# A minibinder against a Pleurocapsales growth inhibitor

The binder covers a surface with two characters on the target, a growth inhibitor from Pleurocapsales. One side is a short helix rich in lysine and arginine. The other is a mostly hydrophobic stretch running across strand and loop residues to the C-terminal helix.

Target sequence: MNVQRGEIIRINLNPTSGREQQGKARPCLVISNSKFNHRRKMVIVLPITNTIKPKIKTLVPLPDNLSITGSVDTEQVRNLDLSDRWWKTTGVVLDQDLTDYMVGMLTTLLSC

Starting binder, 63 residues: QSEMQRYAALMIESMEKFEKAPDKDEKSLEKYGDYILKYFKLFPEAKKKYEAARAAAEGGANQ

Structure prediction before any mutation:
Amino acid sequence: MNVQRGEIIRINLNPTSGREQQGKARPCLVISNSKFNHRRKMVIVLPITNTIKPKIKTLVPLPDNLSITGSVDTEQVRNLDLSDRWWKTTGVVLDQDLTDYMVGMLTTLLSC
Amino acid sequence: QSEMQRYAALMIESMEKFEKAPDKDEKSLEKYGDYILKYFKLFPEAKKKYEAARAAAEGGANQ
Repeated sequence: MNVQRGEIIRINLNPTSGREQQGKARPCLVISNSKFNHRRKMVIVLPITNTIKPKIKTLVPLPDNLSITGSVDTEQVRNLDLSDRWWKTTGVVLDQDLTDYMVGMLTTLLSC
Repeated sequence: QSEMQRYAALMIESMEKFEKAPDKDEKSLEKYGDYILKYFKLFPEAKKKYEAARAAAEGGANQ
């Protein structure tokens, strides 16, 4: 298992049955490092939504030059067990500086 | 400092310590891995409390 920090994966957020439910998988930005992901068989992720709302600072748009479009929802952090759900890499890895920015949103009081 | 901000910061700090711990230091990896999950679990509770307190302070008019 080689999921790394900054990687965008498709993963089933609500596995009510079978690992083969690809159609319910959503793109998610991995913010936990590869050592943790491998040793614990899980990831901490920020989901990506198709919604683009520039006025909402916690919805951070992806760069235009990626094969994945949408915004990272920095308010919806999830911890997901990879051993019990369908997931697949997209091959997209964000710059670590951008990933650091997304993670930093977890510690701020945006739009206070 | 809000509880939400503190638990998020502790989770992130624990991720950094987990990454930096030597691969053969099983005790530190177990400890910091457990801290990551602990603070992750506490973060949603703190966020819910913060949002409720903020809504109450602003008059709670959302519905």

The binder's first helix runs from target V103, L106 and T107 toward N33 and K35. Its second helix crosses target R39, R40, F36 and M42 and continues to V77 and E75. All structures and binding outcomes here are predictions, with no experimental affinity data behind them.

Each mutant is made from the current lead, initially the starting binder, and compared with it. Changes always refer to binder residues.

## 1. P44M+A57S

My guess is that P44M+A57S strengthens binding greatly. Both positions lie in the second helix and start without a steady target contact. M44 now grazes target V77, S57 stays clear, and binder M15 loses a backbone hydrogen bond to target N33.

So light a new contact hardly explains the gain. Proline lacks the backbone NH that helices use for hydrogen bonding, so replacing it may steady the helix, but neither change is tested alone. This mutant becomes the current lead, and both changes carry forward.

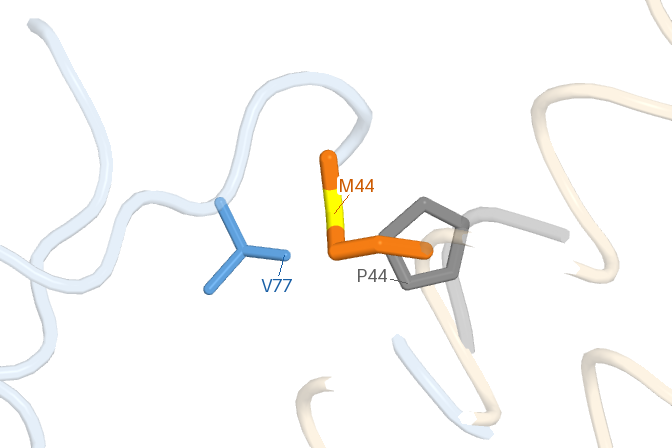
P44M beside target V77, with the old side chain in gray, the new one in orange and target residues in blue. In every panel, a dashed line is a polar contact in that particular model; the description keeps to bonds found in a majority of the models.

## 2. E19D+A21R

The E19D+A21R variant should bind about as well as the current lead. In the first helix, the shorter D19 still rests against target N33 but loses the backbone hydrogen bond to K35. In the loop, R21 keeps alanine's hydrogen bond to target K35, which uses the main chain and so needs no particular side chain. The lead stands.

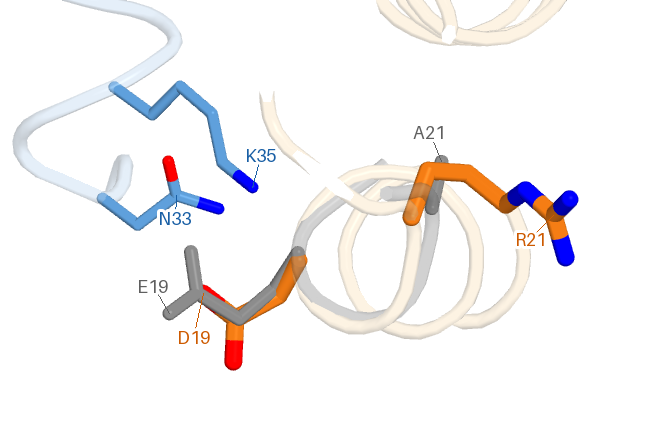
E19D+A21R with target N33 and K35.

## 3. M15F+A21E

The thing to know about M15F+A21E is that it is predicted to weaken the interaction. M15, in the first helix, lies against target I44, and F15 reaches S32 and F36 as well. E21 keeps the backbone bond to target K35, while binder L29 loses touch with that lysine. A rigid ring may fit here less well than flexible methionine despite its wider reach, though E21 could also contribute. Neither change is kept.

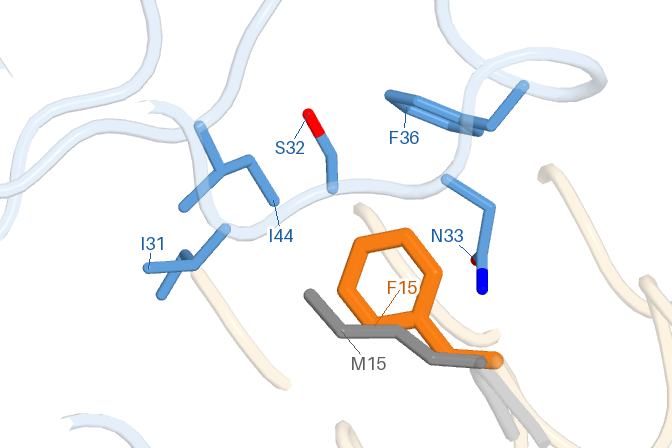
M15F among target I31, S32, N33, F36 and I44.

## 4. G33A

After G33A, the binder is expected to match the current lead in affinity. G33, in the second helix, only brushes target F36 and R40, whereas alanine's methyl group settles against F36. Binder F18 gains contact with target N33, and binder E30 trades its backbone bond to target R40 for a salt bridge with R39. There appears to be room for a methyl group but little to gain, and glycine stays.

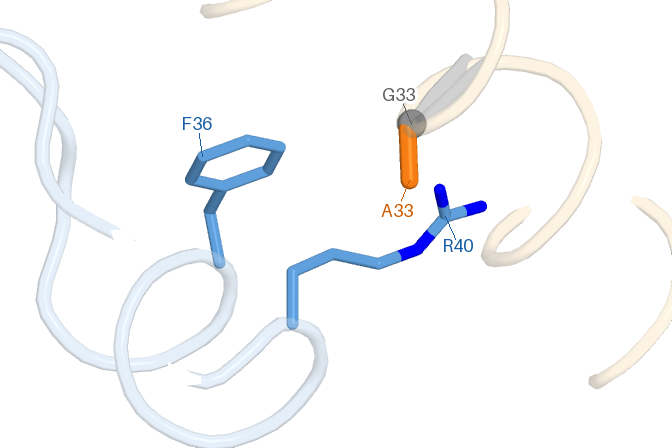
G33A next to target F36 and R40.

## 5. A9G+E19Q

My guess is that A9G+E19Q leaves binding essentially unchanged. Position 9, in the first helix, only skims target T107 with either residue. Q19 reproduces glutamate's contact with target N33 and its backbone bond to K35, suggesting that the negative charge is dispensable in this lead. The mutant is not carried forward.

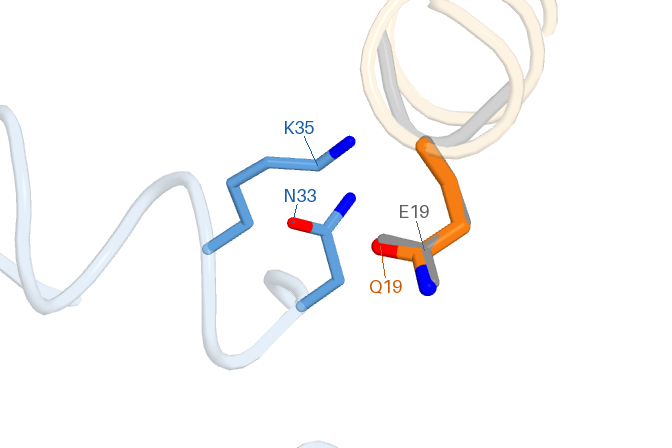
E19Q with target N33 and K35.

## 6. A8V+M11V

The A8V+M11V variant should bind less tightly than the current lead. V8 rests on target L106 as alanine does, while V11 keeps methionine's faint touch on I44 but no longer reaches L106. Binder M15 shifts from target I44 to S32, and L29 leaves target K35. Valine branches close to the backbone and is a poorer helix former than either original residue, so the pair may unsettle the first helix. Both changes are dropped.

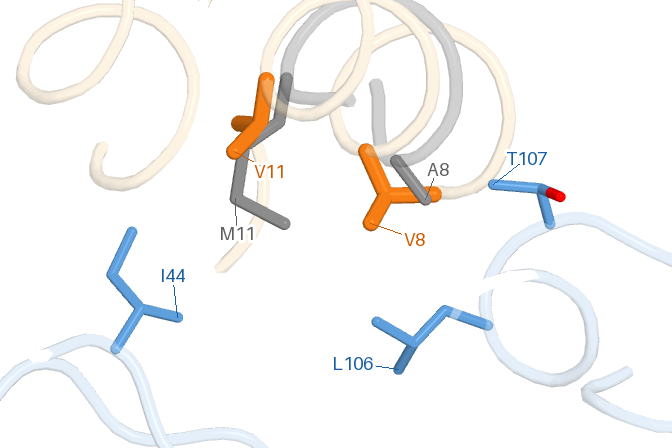
A8V+M11V facing target I44, L106 and T107.

## 7. D23M

The thing to know about D23M is that it leaves the modelled interaction about as strong as before. Loop residue D23 forms a salt bridge with target K35, and methionine lies against the same lysine instead. Lysine has a hydrocarbon stem as well as a charged tip, so nonpolar contact may make up for the lost charge pair. The lead keeps D23.

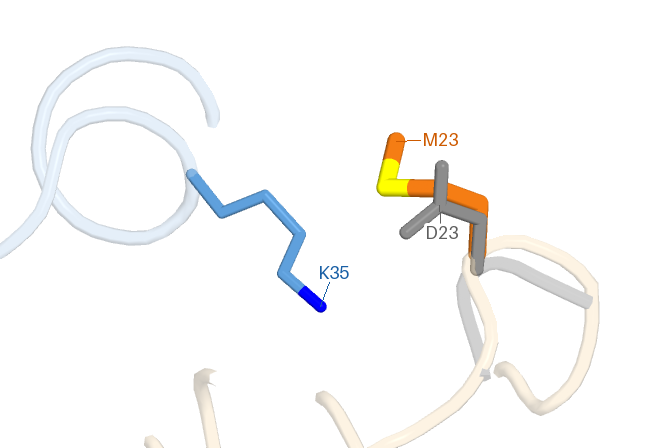
D23M beside target K35.

## 8. E30Y

After E30Y, the binder's predicted affinity is level with the current lead's. This second-helix position hydrogen-bonds to target R40 through its backbone, and tyrosine preserves that bond. Swapping an acid for an aromatic ring probably matters little because the main chain does the work. The change is not kept.

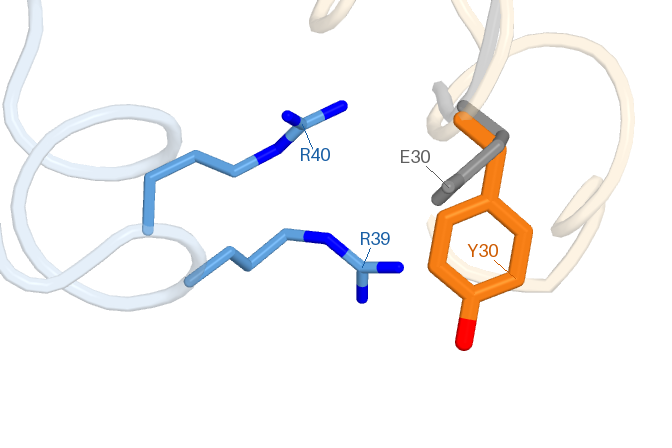
E30Y near target R39 and R40.

## 9. I36K+L37M

My guess is that I36K+L37M weakens binding severely. In the lead, both second-helix residues press against target F36, and L37 also meets M42. The mutant cannot be placed reliably on the target, so its contacts are unknown. Burying a lysine charge against an aromatic patch is a plausible cause, although the methionine cannot be ruled out. The lead is unchanged.

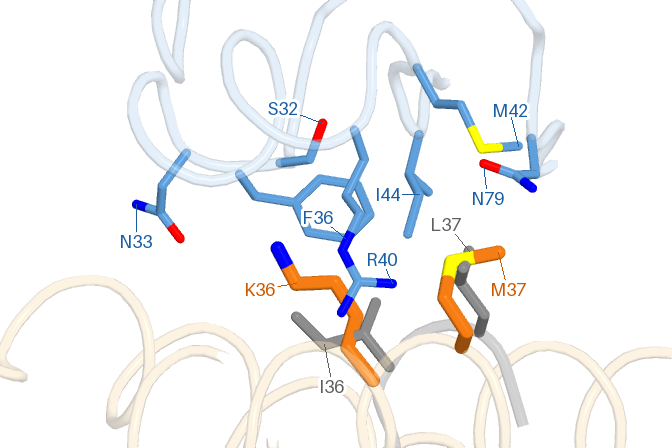
I36K+L37M with target S32, N33, F36, R40, M42, I44 and N79.

## 10. A9H+M15Q

The A9H+M15Q variant should bind about as tightly as the current lead. H9, like alanine, only brushes target T107. Q15 gives up methionine's contact with target I44, lies against S32 and hydrogen-bonds with N33. Binder F40 picks up I44, while L29 loses target K35. Position 15 sits between hydrophobic and polar target residues, and a flexible side chain can apparently use either. Neither change is adopted.

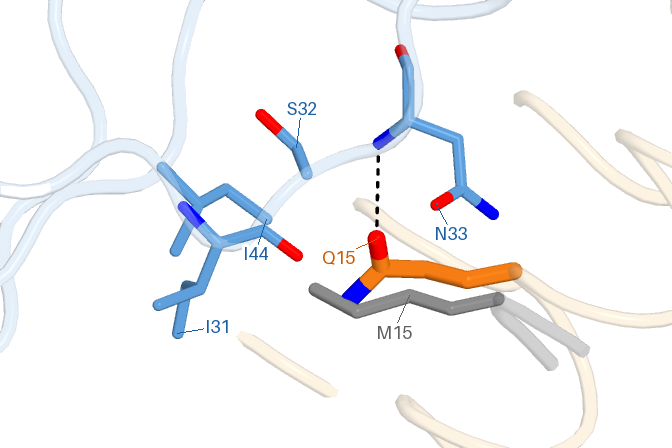
M15Q among target I31, S32, N33 and I44.

## 11. I36L+F43M

The thing to know about I36L+F43M is that it leaves the computed binding strength much the same. L36 keeps the contact with target F36 and adds I44, while M43 takes phenylalanine's place against V77. Both second-helix positions remain hydrophobic, which seems to matter more than their exact shape. The lead stands.

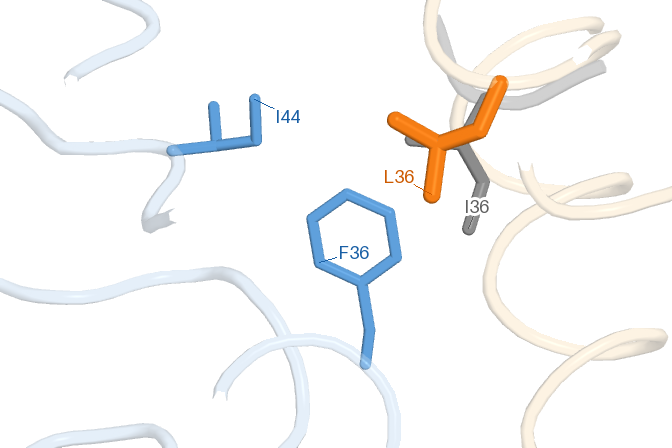
I36L against target F36 and I44.

## 12. A8D+I12V

After A8D+I12V, the binder is predicted to show a large loss of affinity relative to the current lead. D8 leaves target L106 and only grazes T107, and the shorter V12 no longer holds V103. Binder M15 and F43 also lose target I44 and V77 respectively, although F40 gains I44.

A charge facing a nonpolar surface and a shortened hydrophobic side chain could each loosen the first helix's grip. Their shares cannot be separated, and both are discarded.

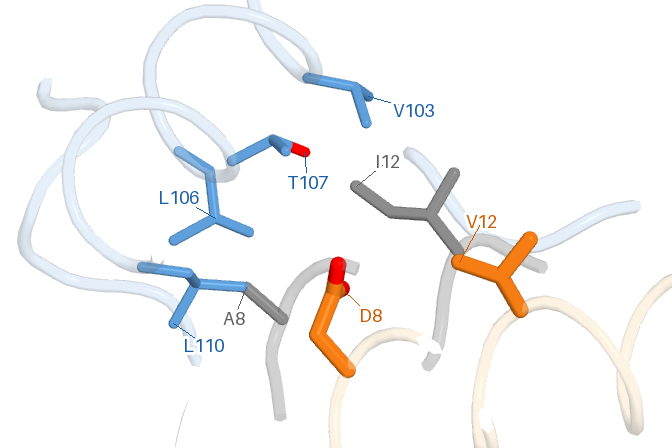
A8D+I12V facing target V103, L106, T107 and L110.

## 13. F18W

My guess is that F18W weakens binding sharply. F18, late in the first helix, rests against target K35 and F36. Tryptophan keeps these contacts and extends to N33 and R39, but binder E19 loses its backbone bond to target K35, and L29 loses that residue too. The larger ring probably crowds the site and displaces its neighbors. The lead keeps F18.

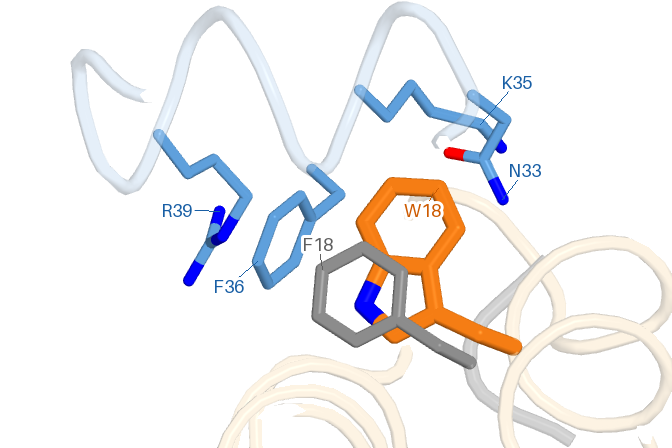
F18W among target N33, K35, F36 and R39.

## 14. E19L+D23E

The E19L+D23E variant should bind less tightly than the current lead. L19 retains glutamate's contacts and also leans on target K35. E23 loses the salt bridge with that lysine and only skims it and R39.

Farther off, binder A8, I12 and M15 lose target L106, V103 and I44. New contacts from binder M15 to target F36 and F40 to I44, plus a salt bridge from R54 to target E75, apparently do not compensate. Since D23M is tolerated, this wider shift is a likelier explanation than the missing bridge alone. Neither change is kept.

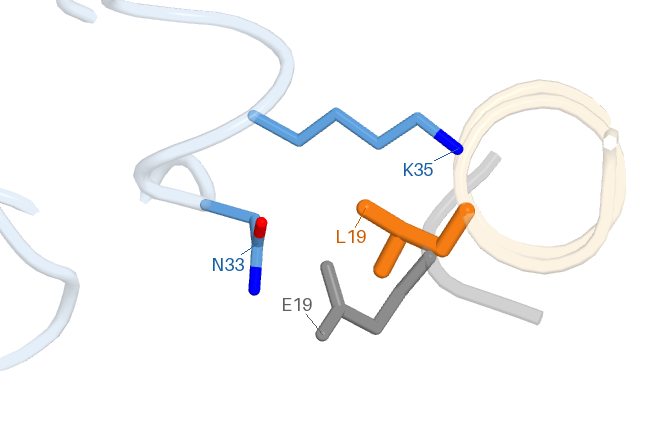
E19L with target N33 and K35.

## 15. D34E+Y50W

The thing to know about D34E+Y50W is that it has little effect on the predicted interaction. The longer E34 maintains the salt bridge with target R40, as a flexible arginine can often accommodate either acid. Position 50, also in the second helix, has no lasting target contact with either ring. Binder L29 loses target K35 without evident cost. The lead stands.

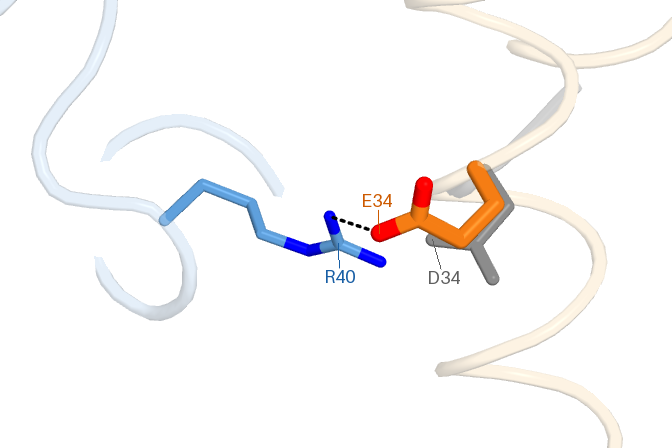
D34E beside target R40.

## 16. G33E+L37E

After G33E+L37E, the binder is expected to lose affinity relative to the current lead. E33 lies against target F36, R39 and R40 and forms a salt bridge with R39. E37 bridges to R40 and still touches F36, but gives up M42. Binder E30 loses its backbone bond to target R40, while F18 gains N33. The new charge pairs probably do not repay the cost of removing leucine and placing carboxylates against an aromatic ring. Both changes are dropped.

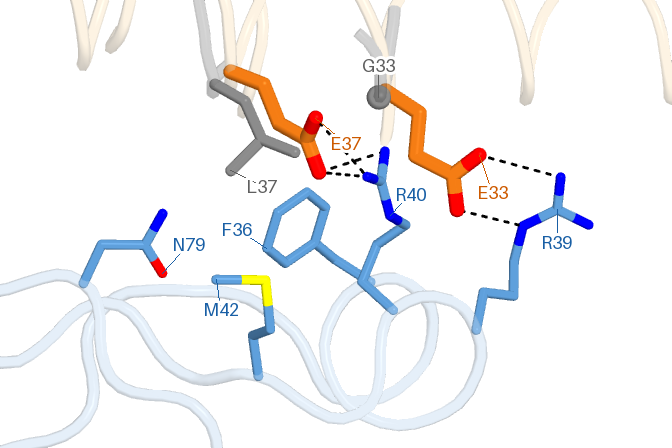
G33E+L37E with target F36, R39, R40, M42 and N79.

## 17. M4F+A8Q

My guess is that M4F+A8Q weakens binding. Near the start of the first helix, M4 brushes target L109, whereas F4 rests on L110. Q8 keeps L106 and adds contact and a hydrogen bond with T107, while binder L29 loses target K35. These contacts do not explain the decline. Every mutant that enlarges A8 fares worse, hinting at limited room, but each carries a second change. The lead is unchanged.

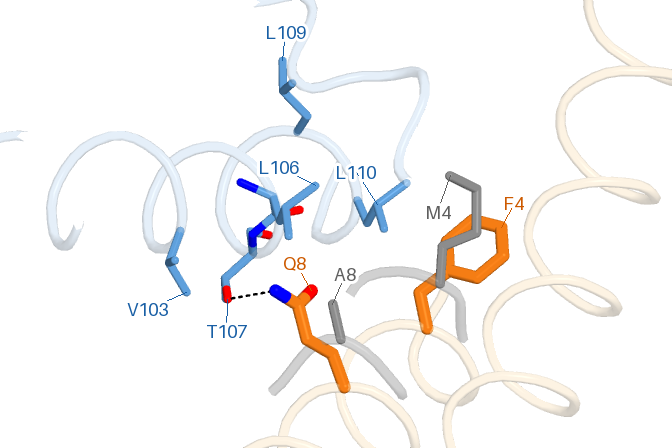
M4F+A8Q along target V103, L106, T107, L109 and L110.

## 18. E26Q+E30T

The E26Q+E30T variant should bind about as well as the current lead. Early in the second helix, Q26 replaces the salt bridge to target R39 with a hydrogen bond, and T30 keeps the backbone bond to R40. Neutral polar residues seem sufficient at these positions. The mutant is not carried forward.

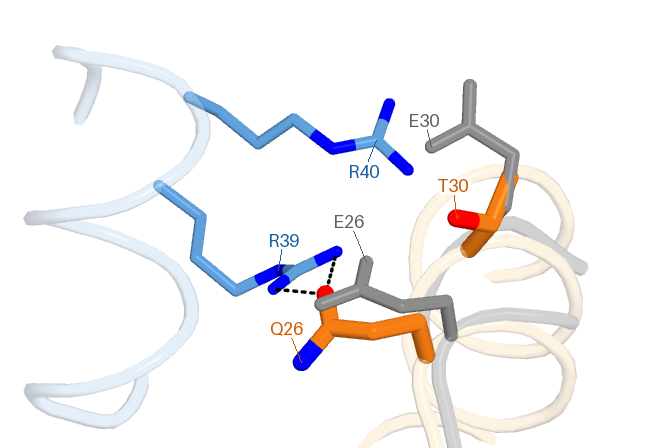
E26Q+E30T with target R39 and R40.

## 19. F18M

The thing to know about F18M is that it is predicted to strengthen the interaction. Methionine keeps phenylalanine's contacts with target K35 and F36. Neighboring binder E19 gains hydrogen bonds to target N33 and S34, and M15 gains contact with S32, while L29 loses K35. Together with F18W, this suggests that a slimmer, flexible side chain lets the end of the first helix sit more snugly. F18M is kept.

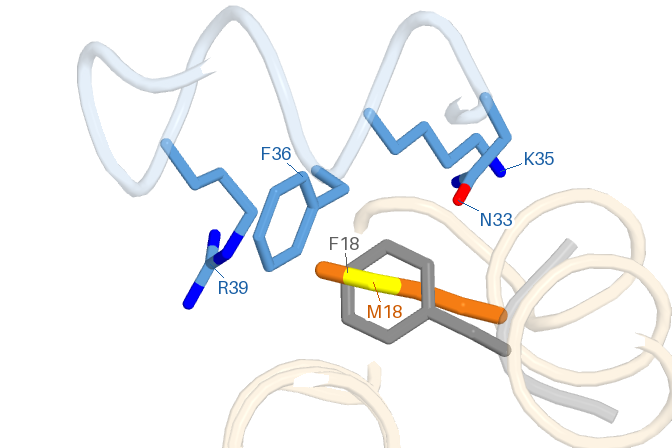
F18M among target N33, K35, F36 and R39.

## What this target wants from a binder

The best design is the starting binder with F18M+P44M+A57S. It is predicted to bind far better than the start, with a confidently modelled interface.

Final binder: QSEMQRYAALMIESMEKMEKAPDKDEKSLEKYGDYILKYFKLFMEAKKKYEAARAASEGGANQ

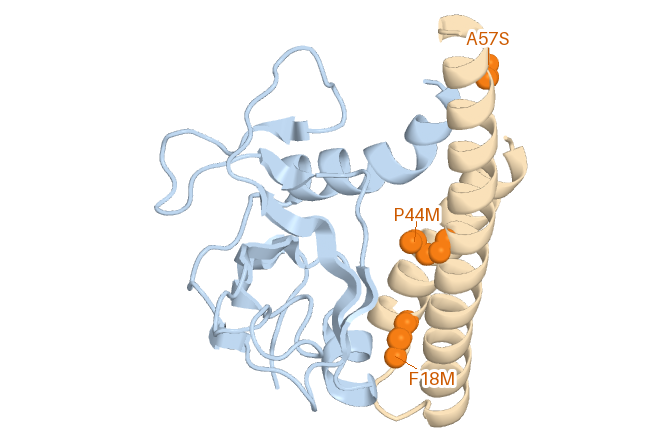
The final complex, with the target in pale blue, the binder in pale orange and the side chains that differ from the start as orange spheres.

The predictions favor a continuous hydrophobic face. On the first helix, that means a small A8 against target L106 and T107, I12 reaching V103, and a flexible residue at 15. At 18, against target K35 and F36, methionine is preferred to either aromatic tried. On the second helix, nonpolar residues at 36 and 37 cover target F36 and M42, while 40 and 43 cover the area around V77; F40 itself is never varied. M44 and S57 are favored as a pair.

The polar edge is more forgiving. Binder E19 hydrogen-bonds to target N33 and S34 in the final design, and D23, E26 and D34 pair with target K35, R39 and R40, though 23 and 26 also accept neutral residues. Positions 21 and 30 bind through the backbone and tolerate quite different side chains.

The predictions argue most directly against tryptophan at 18. From paired changes, they also caution against charge at 8, 36 or 37, extra bulk at 8 or 15, and shortening I12. Added contacts or salt bridges are not enough when they come at the expense of the hydrophobic fit.